# Designing a minibinder against ADP-ribosylation factor-like protein 1

A helical tyrosine, followed in the chain by a tryptophan, an arginine and a cysteine, marked the site addressed on ADP-ribosylation factor-like protein 1 (ARL1), a small GTPase. The binder was a 72-residue helical protein. All structures and outcomes described here were computed, with no experimental measurement.

Target sequence: MGASVSWLSGMLFSKKEIRILILGLDNAGKTTLLYRLKIGEVVTTIPTIGFNVESVTYKNLNFNVWDLGGQTSIRPYWRCYYANTAAVIFVIDSTDIDRLGTASEELAAMLNEDELKDAALLVFANKQDQPGAKGAGEISEALKLGELRDRNWSIVACSAVDGSGVDEGMDWLVQTVQQES

Starting binder sequence: ESELERLKRRYEEAKREYEEAVARGDPDAEEKFQKVIDILIEILERHLDEALDFFAEIPGQVIAGLLQRLAQ

Predicted starting complex, target first:
Amino acid sequence: MGASVSWLSGMLFSKKEIRILILGLDNAGKTTLLYRLKIGEVVTTIPTIGFNVESVTYKNLNFNVWDLGGQTSIRPYWRCYYANTAAVIFVIDSTDIDRLGTASEELAAMLNEDELKDAALLVFANKQDQPGAKGAGEISEALKLGELRDRNWSIVACSAVDGSGVDEGMDWLVQTVQQES
Amino acid sequence: ESELERLKRRYEEAKREYEEAVARGDPDAEEKFQKVIDILIEILERHLDEALDFFAEIPGQVIAGLLQRLAQ
Repeated sequence: MGASVSWLSGMLFSKKEIRILILGLDNAGKTTLLYRLKIGEVVTTIPTIGFNVESVTYKNLNFNVWDLGGQTSIRPYWRCYYANTAAVIFVIDSTDIDRLGTASEELAAMLNEDELKDAALLVFANKQDQPGAKGAGEISEALKLGELRDRNWSIVACSAVDGSGVDEGMDWLVQTVQQES
Repeated sequence: ESELERLKRRYEEAKREYEEAVARGDPDAEEKFQKVIDILIEILERHLDEALDFFAEIPGQVIAGLLQRLAQ
């Protein structure tokens, strides 16, 4: 009852929301990161219509997790979310060196979308709690972040499992998005 | 009247009916909400390019749910 009414009120009477996409290859740690970001009410399902949506609200920000490895047939429809997307959080498994090239290509493709051209980019070089993890500098080079133009971006080494680095990255992101809203 | 404008009008009507059903405690409020969602999916599938500004005003959680439903 209360969750349904609260959700409906947000849909019908809320002031304009700011959208954040959490992207990355499968197993990068996106879901663990989303879970750690929860500060307010958890809204993971809408039982009456059978949605299973991983989403979190932090202040007026809405976070959604998308797996870049799947659902290619509906990717053209993703644009309906992009139109009001203020930032992209790109999560990298810093131990998965074999797929850094793939991650770089997926990131570049996403940043070329017209509706995302003004979005800030935060890269989390995740899984720093694990041996063999590459540091933020090495990940930045692999993703060619220094070649980005006309985009606010940052990279932070982190562990979604133990929380290190997450607050630092999120502080940068919120401040950057608020400056542009 | 264009098809998109007709669908937006249907959306507003369905939204109002849902709001009224919730206010009354109507047991079919869930079905009225499903009608709202069905109209949003139709707009998304048929008029995406023209409707981007309209979807900017729809809560992101709802949009994520629409996309998940389309992927199934």

In the starting model, binder helices 2 and 3 lay against target Y77 and C80, binder D49 formed a salt bridge with target R79, and the backbone around the turn between those helices hydrogen-bonded to target E17 and R19. Every substitution was in the binder. Each mutant was built on and compared with the incumbent, the best design up to that point.

## 1. P59L

Binder P59, in the loop between helices 2 and 3, rested against target M11. Leucine here ranked far worse, and the starting design stayed. The mutant could not be placed on the target with confidence. Proline restricts the backbone, so it may have held the turn in shape for the hydrogen bonds on either side.

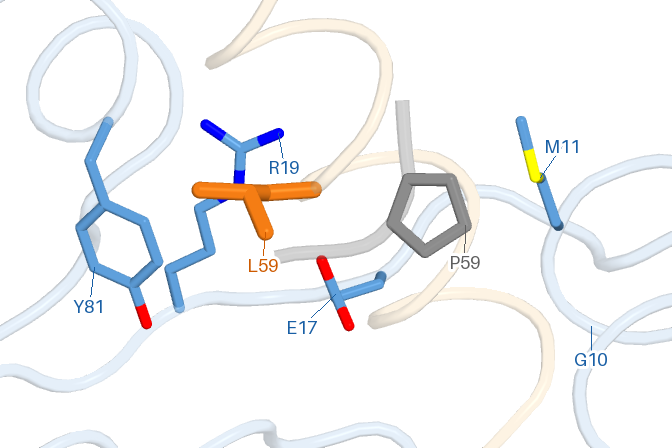
P59L is shown near target M11, E17 and R19 with the mutant overlaid on the earlier pose, the old side chain in gray, the new one in orange and target residues in blue. Dashes in these pictures mark polar contacts in a single prediction; the text follows the consensus of the predictions, so the two can differ.

## 2. E30H/F33W

In helix 2, binder E30 lay against target T48 and binder F33 against target I49. The pair was a predicted gain and became the incumbent. H30 made no consistent contact, while W33 packed against target P47 and hydrogen-bonded to its backbone. Tryptophan offers a ring NH that phenylalanine lacks, which may have helped, but neither substitution was tested alone.

The pose also shifted: binder E45 reached target Y77, and binder Q68 lost its bond to the backbone of target N52. Binder P59 left target M11, suggesting that this contact was not the proline's main contribution.

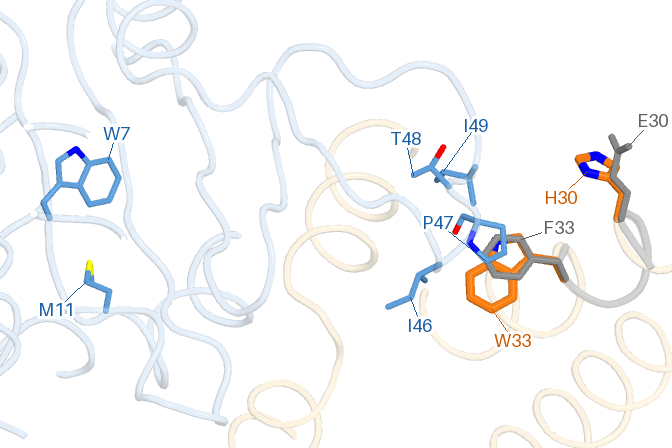
E30H/F33W is shown with target I46, P47, T48 and I49.

## 3. E45D

Binder E45 in helix 2 leaned on target Y77. Shortening it to aspartate was predicted to be neutral, and the incumbent was kept. D45 hydrogen-bonded to the tyrosine, the backbones of binder A56 and G60 bonded to target N84 and N64 respectively, and binder Q68 met target T45. These added contacts did not translate into a better rank.

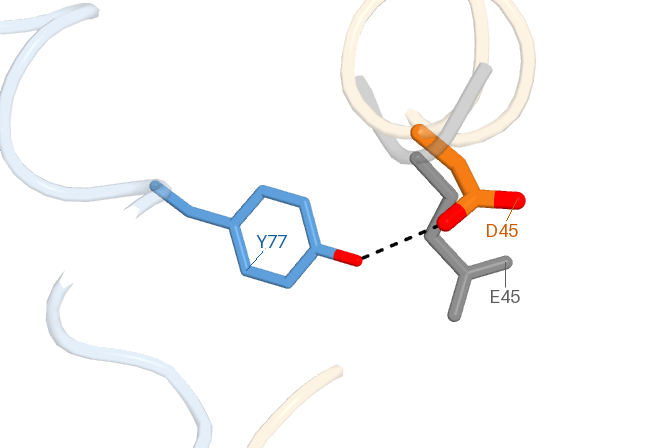
E45D is shown beside target Y77.

## 4. E45M/F55I

This mutant replaced binder E45, beside target Y77, and binder F55, which packed on target C80 late in helix 2 and bonded through its backbone to target R19. It was a large predicted loss and was dropped. M45 only grazed the tyrosine, and I55 kept C80 without the R19 bond. Binder Q61 also lost a hydrogen bond to target T57, and binder L67 left target W78. Either substitution could have been responsible.

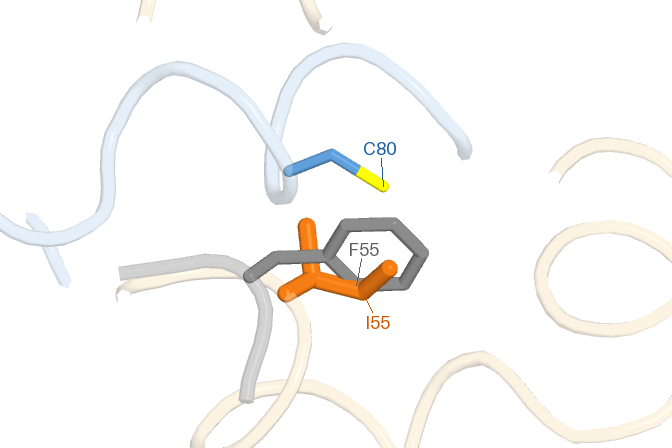
The F55I substitution is shown beside target C80.

## 5. L70R

Binder L70 in helix 3 sat against target Y77. The arginine mutant ranked far below the incumbent and yielded no reliable complex. A long, charged side chain probably made a poor replacement for leucine on a surface formed by the tyrosine ring and nearby target I74.

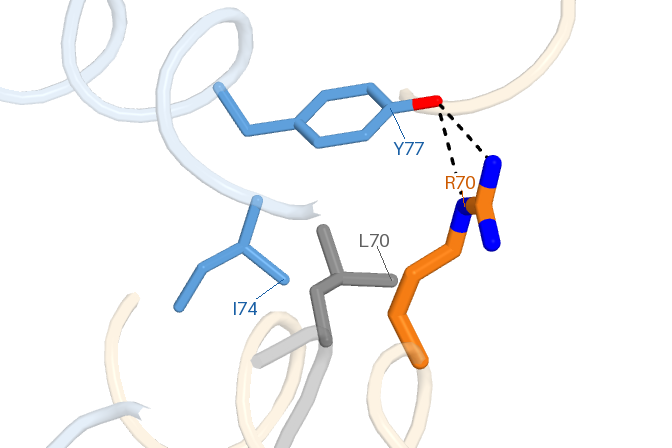
L70R is shown with target I74 and Y77.

## 6. L44A

Binder L44 in helix 2 touched both target Y77 and C80. Trimming it to alanine was predicted to be beneficial, and E30H/F33W/L44A became the incumbent. A44 kept only the tyrosine, and binder L48 also drew away from target C80. Elsewhere, binder A64 met target V53, and the backbones of binder A56 and G60 bonded to target N84 and N64.

The smaller side chain may have let the helices settle more closely. The same two backbone bonds had appeared with the neutral E45D, so they were unlikely to be the whole explanation.

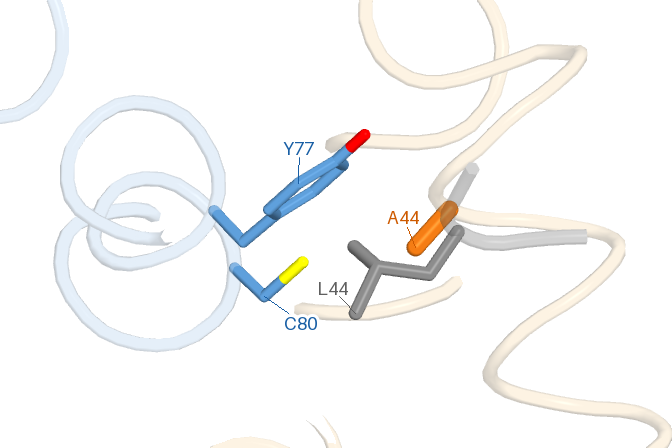
L44A is shown with target Y77 and C80.

## 7. L67I/Q68I

In helix 3, binder L67 nestled among target F51, W66, Y77 and W78. Binder Q68 hydrogen-bonded to target T45 and T48 and to the backbone of target F51 and V53. The double isoleucine mutant ranked worse and was set aside. I67 reached only Y77 and W78, and I68 merely packed on V53. Isoleucine branches closer to the backbone than leucine and has no amide to replace glutamine's, so both substitutions plausibly contributed.

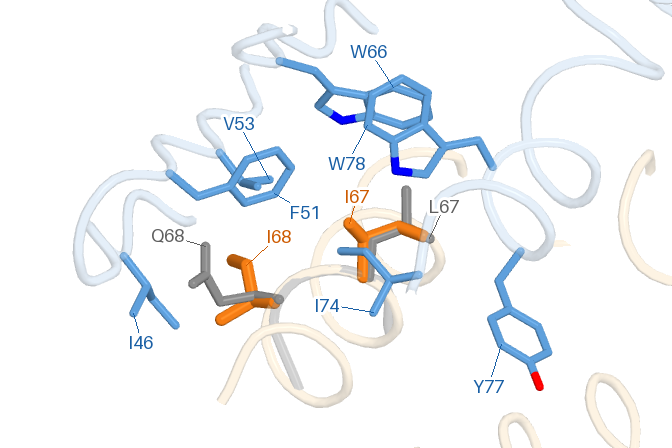
L67I/Q68I is shown among target F51, V53, W66, Y77 and W78.

## 8. A44F/Q72D

Binder A44 touched target Y77, while the C-terminal binder Q72 just brushed target T48. A large predicted loss followed, leaving the incumbent in place. F44 packed on target P76 and Y77, and D72 found no stable partner. The binder shifted, making some new nonpolar contacts but losing the backbone bond from its F55 to target R19. Crowding at position 44 would fit the earlier preference for alanine over leucine, although a role for Q72D could not be excluded.

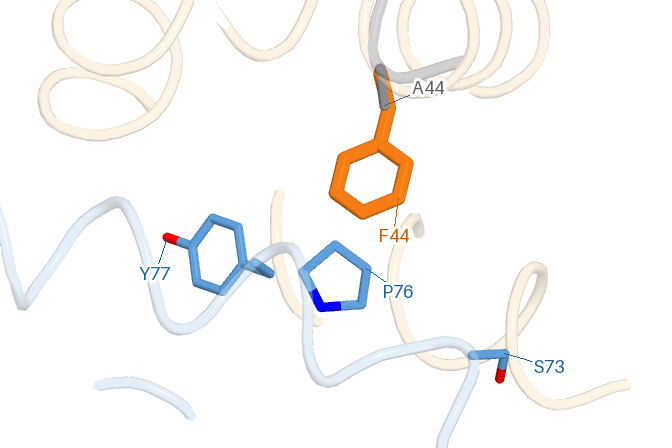
A44F is shown with target S73, P76 and Y77, with the old binder overlaid on the new pose.

## 9. F55I/A56S

Binder F55 and A56 both bonded to target R19 through their backbones. F55 also touched target C80, and A56 lay against target A83 and N84, with a backbone bond to the latter. The combination was predicted to be strongly deleterious and was not kept. I55 still touched C80 and S56 touched A83, but their hydrogen bonds were gone, as was the bond from binder G60 to target N64. The end of helix 2 had apparently slipped out of alignment.

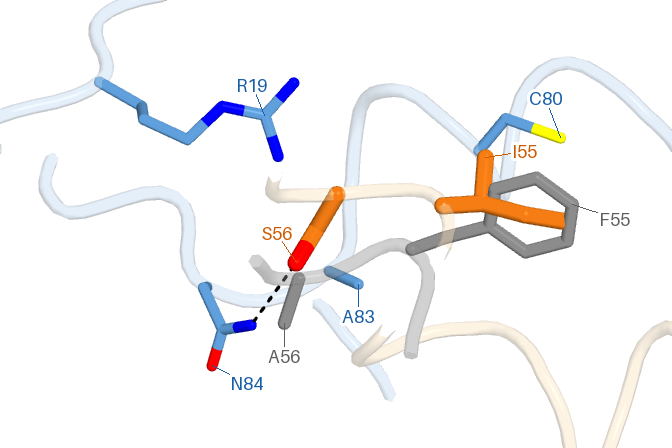
F55I/A56S is shown with target R19, C80, A83 and N84.

## 10. F55L

Here binder F55, with its contacts to target C80 and R19, was changed alone. Leucine ranked far worse than the incumbent. L55 kept C80 but lost the R19 bond, and backbone bonds from binder A56, I58 and G60 to target N84, R19 and E17, respectively, also disappeared. New ones to target Y81 and Q71 did not compensate.

Both isoleucine mutants had likewise kept C80 and lost R19. The aromatic ring therefore seemed to position the neighboring backbone in a way that smaller aliphatic side chains could not.

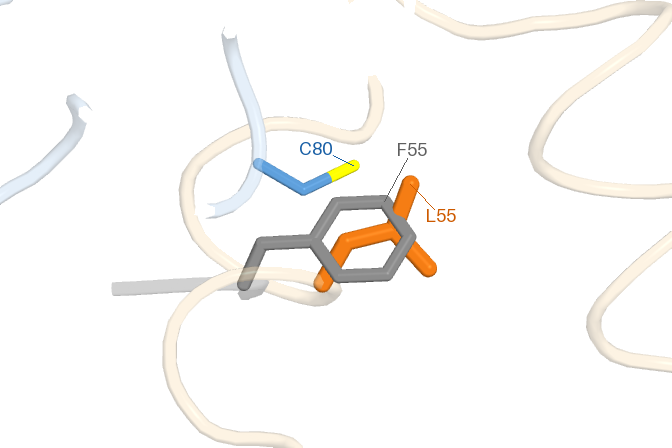
F55L is shown beside target C80.

## 11. G60N

Binder G60 began helix 3, its backbone bonded to target E17 and N64. Asparagine brought a large predicted loss, and the glycine stayed. N60 hydrogen-bonded to target R19 and packed on target N64 and Y81, but the original backbone bonds were lost, along with those from binder A56 to target N84 and binder Q68 to target T45. Having no side chain probably allowed glycine to bring the backbone close to the target.

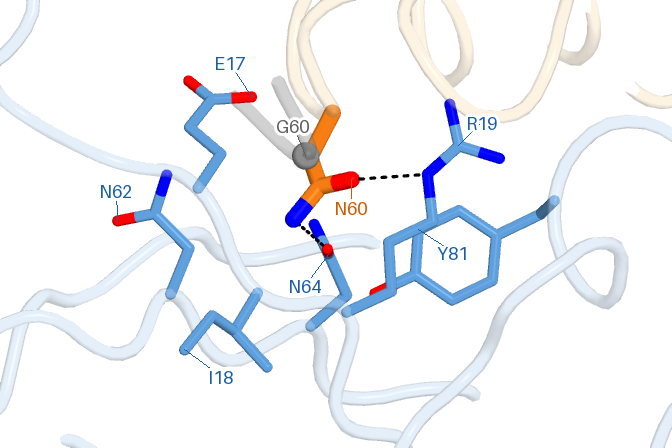
G60N is shown among target E17, R19, N64 and Y81.

## 12. I63V/L67F

Binder I63 in helix 3 packed against target C80 and Y81, one turn from binder L67 in its aromatic pocket. This mutant ranked well below the incumbent, by a large margin. V63 kept both partners, while F67 exchanged target F51 for Y81. Binder Q68 lost its bonds to target T45 and T48. The larger ring may have displaced the helix, though the effect of the shorter valine was not separated out.

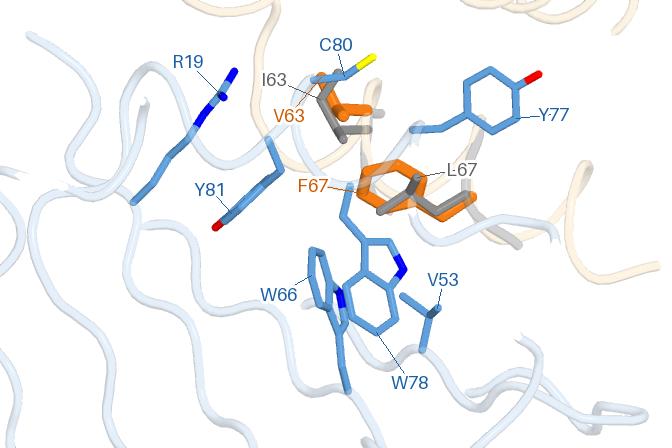
I63V/L67F is shown with target W66, Y77, W78, C80 and Y81.

## 13. L67R/A71Y

Binder L67 and A71 shared target F51 as a partner, with L67 also touching target W66, Y77 and W78. The substitutions were predicted to be strongly deleterious and were discarded. No trustworthy pose emerged. Burying a charge at 67 or forcing a large ring in at 71 could each have disrupted the fit.

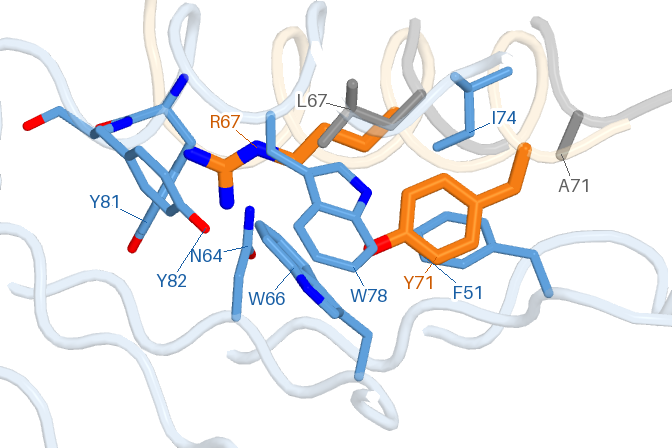
L67R/A71Y is shown near target F51, W66 and W78, with the mutant overlaid on the earlier pose.

## 14. L52P

Binder L52 in helix 2 lay against target R79 and E115. Proline was a predicted loss, so the leucine remained. P52 lost R79 and made only glancing contact with target A83 and E115. Its short ring probably could not reach the arginine, and proline also tends to distort a helix.

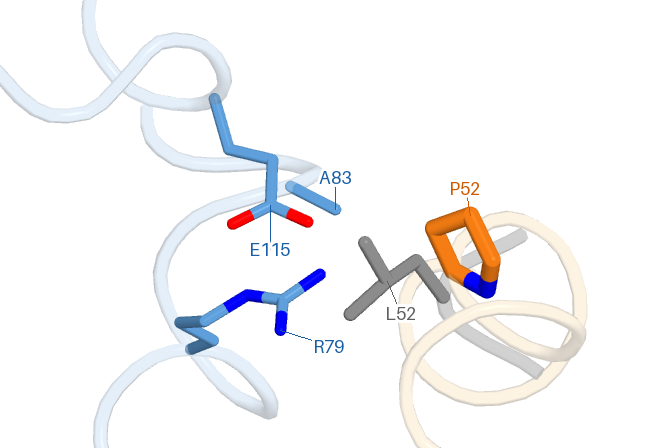
L52P is shown with target R79, A83 and E115.

## 15. L48W

Binder L48 in helix 2 only skimmed target P76, Y77, R79 and C80. With tryptophan, the design ranked far worse and had no dependable placement on the target. Light contact apparently did not mean there was room for a much larger side chain.

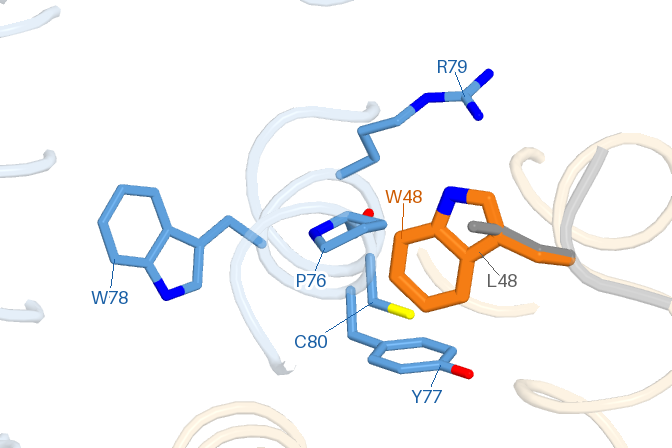
L48W is shown near target P76, Y77, R79 and C80, with the mutant overlaid on the earlier pose.

## 16. L52W

Binder L52, between target R79 and E115, was changed to tryptophan. The result was a large predicted loss against the incumbent. W52 packed on target A83 and E115 but, like proline, gave up R79. Leucine seemed to have the right size and shape to lie along the nonpolar part of the arginine side chain.

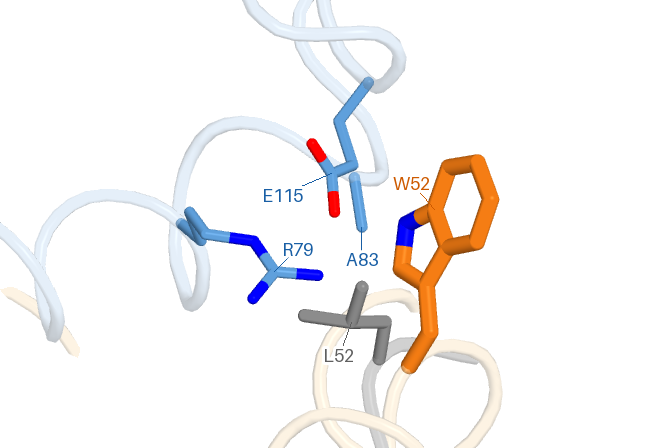
L52W is shown with target R79, A83 and E115.

## 17. F55G

Glycine removed the side chain of binder F55, which had rested on target C80 while its backbone bonded to target R19. This was predicted to be strongly deleterious, and the incumbent stood. The complex could not be modelled confidently. Losing the ring and making the helix more flexible probably both undermined the backbone bonds nearby.

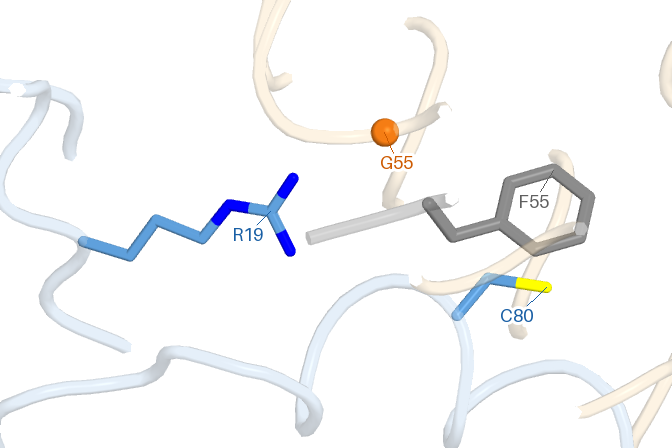
F55G is shown near target R19 and C80, with the mutant overlaid on the earlier pose.

## The best design

The best design was E30H/F33W/L44A, which ranked far better than the start and had a confidently predicted interface. Neither H30 nor W33 was among its final contacts, so any benefit from them may have been indirect.

Final binder sequence: ESELERLKRRYEEAKREYEEAVARGDPDAHEKWQKVIDILIEIAERHLDEALDFFAEIPGQVIAGLLQRLAQ

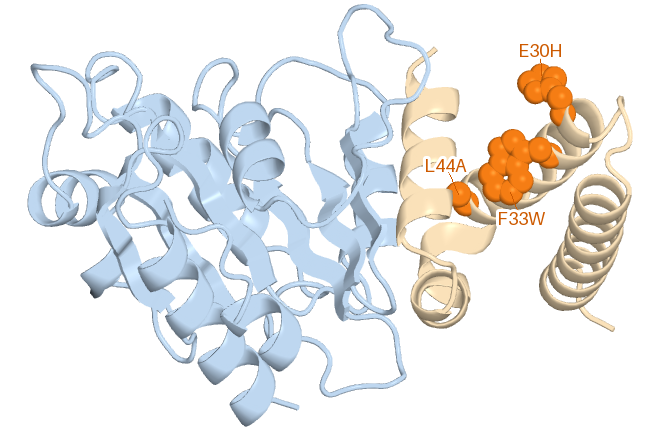
The whole final complex is shown with the target in pale blue, the binder in pale orange and the side chains that differ from the start as orange spheres.

## What the target wanted from a binder

The predictions favored compact nonpolar side chains against the target's aromatic surface: binder L67 among target F51, W66, Y77 and W78, and binder L70 and a small A44 against target Y77. Binder L52 suited target R79 and E115. The salt bridge from binder D49 to target R79 persisted but was never tested.

They also favored a close backbone fit to target E17, R19, N64 and N84, apparently supported by an aromatic F55, a rigid P59 and a minimal G60 in the binder. The amide of binder Q68 linked to target T45, T48 and nearby backbone, though it was never changed alone. Binder position 45 accepted either acidic residue.

The predictions argued against extra bulk at binder positions 48, 52 and 60, arginine at 70, proline at 52, and replacing F55 or P59. Less certainly, because the substitutions came in pairs, they also disfavored large rings at 44 and 71 and departures from leucine at 67.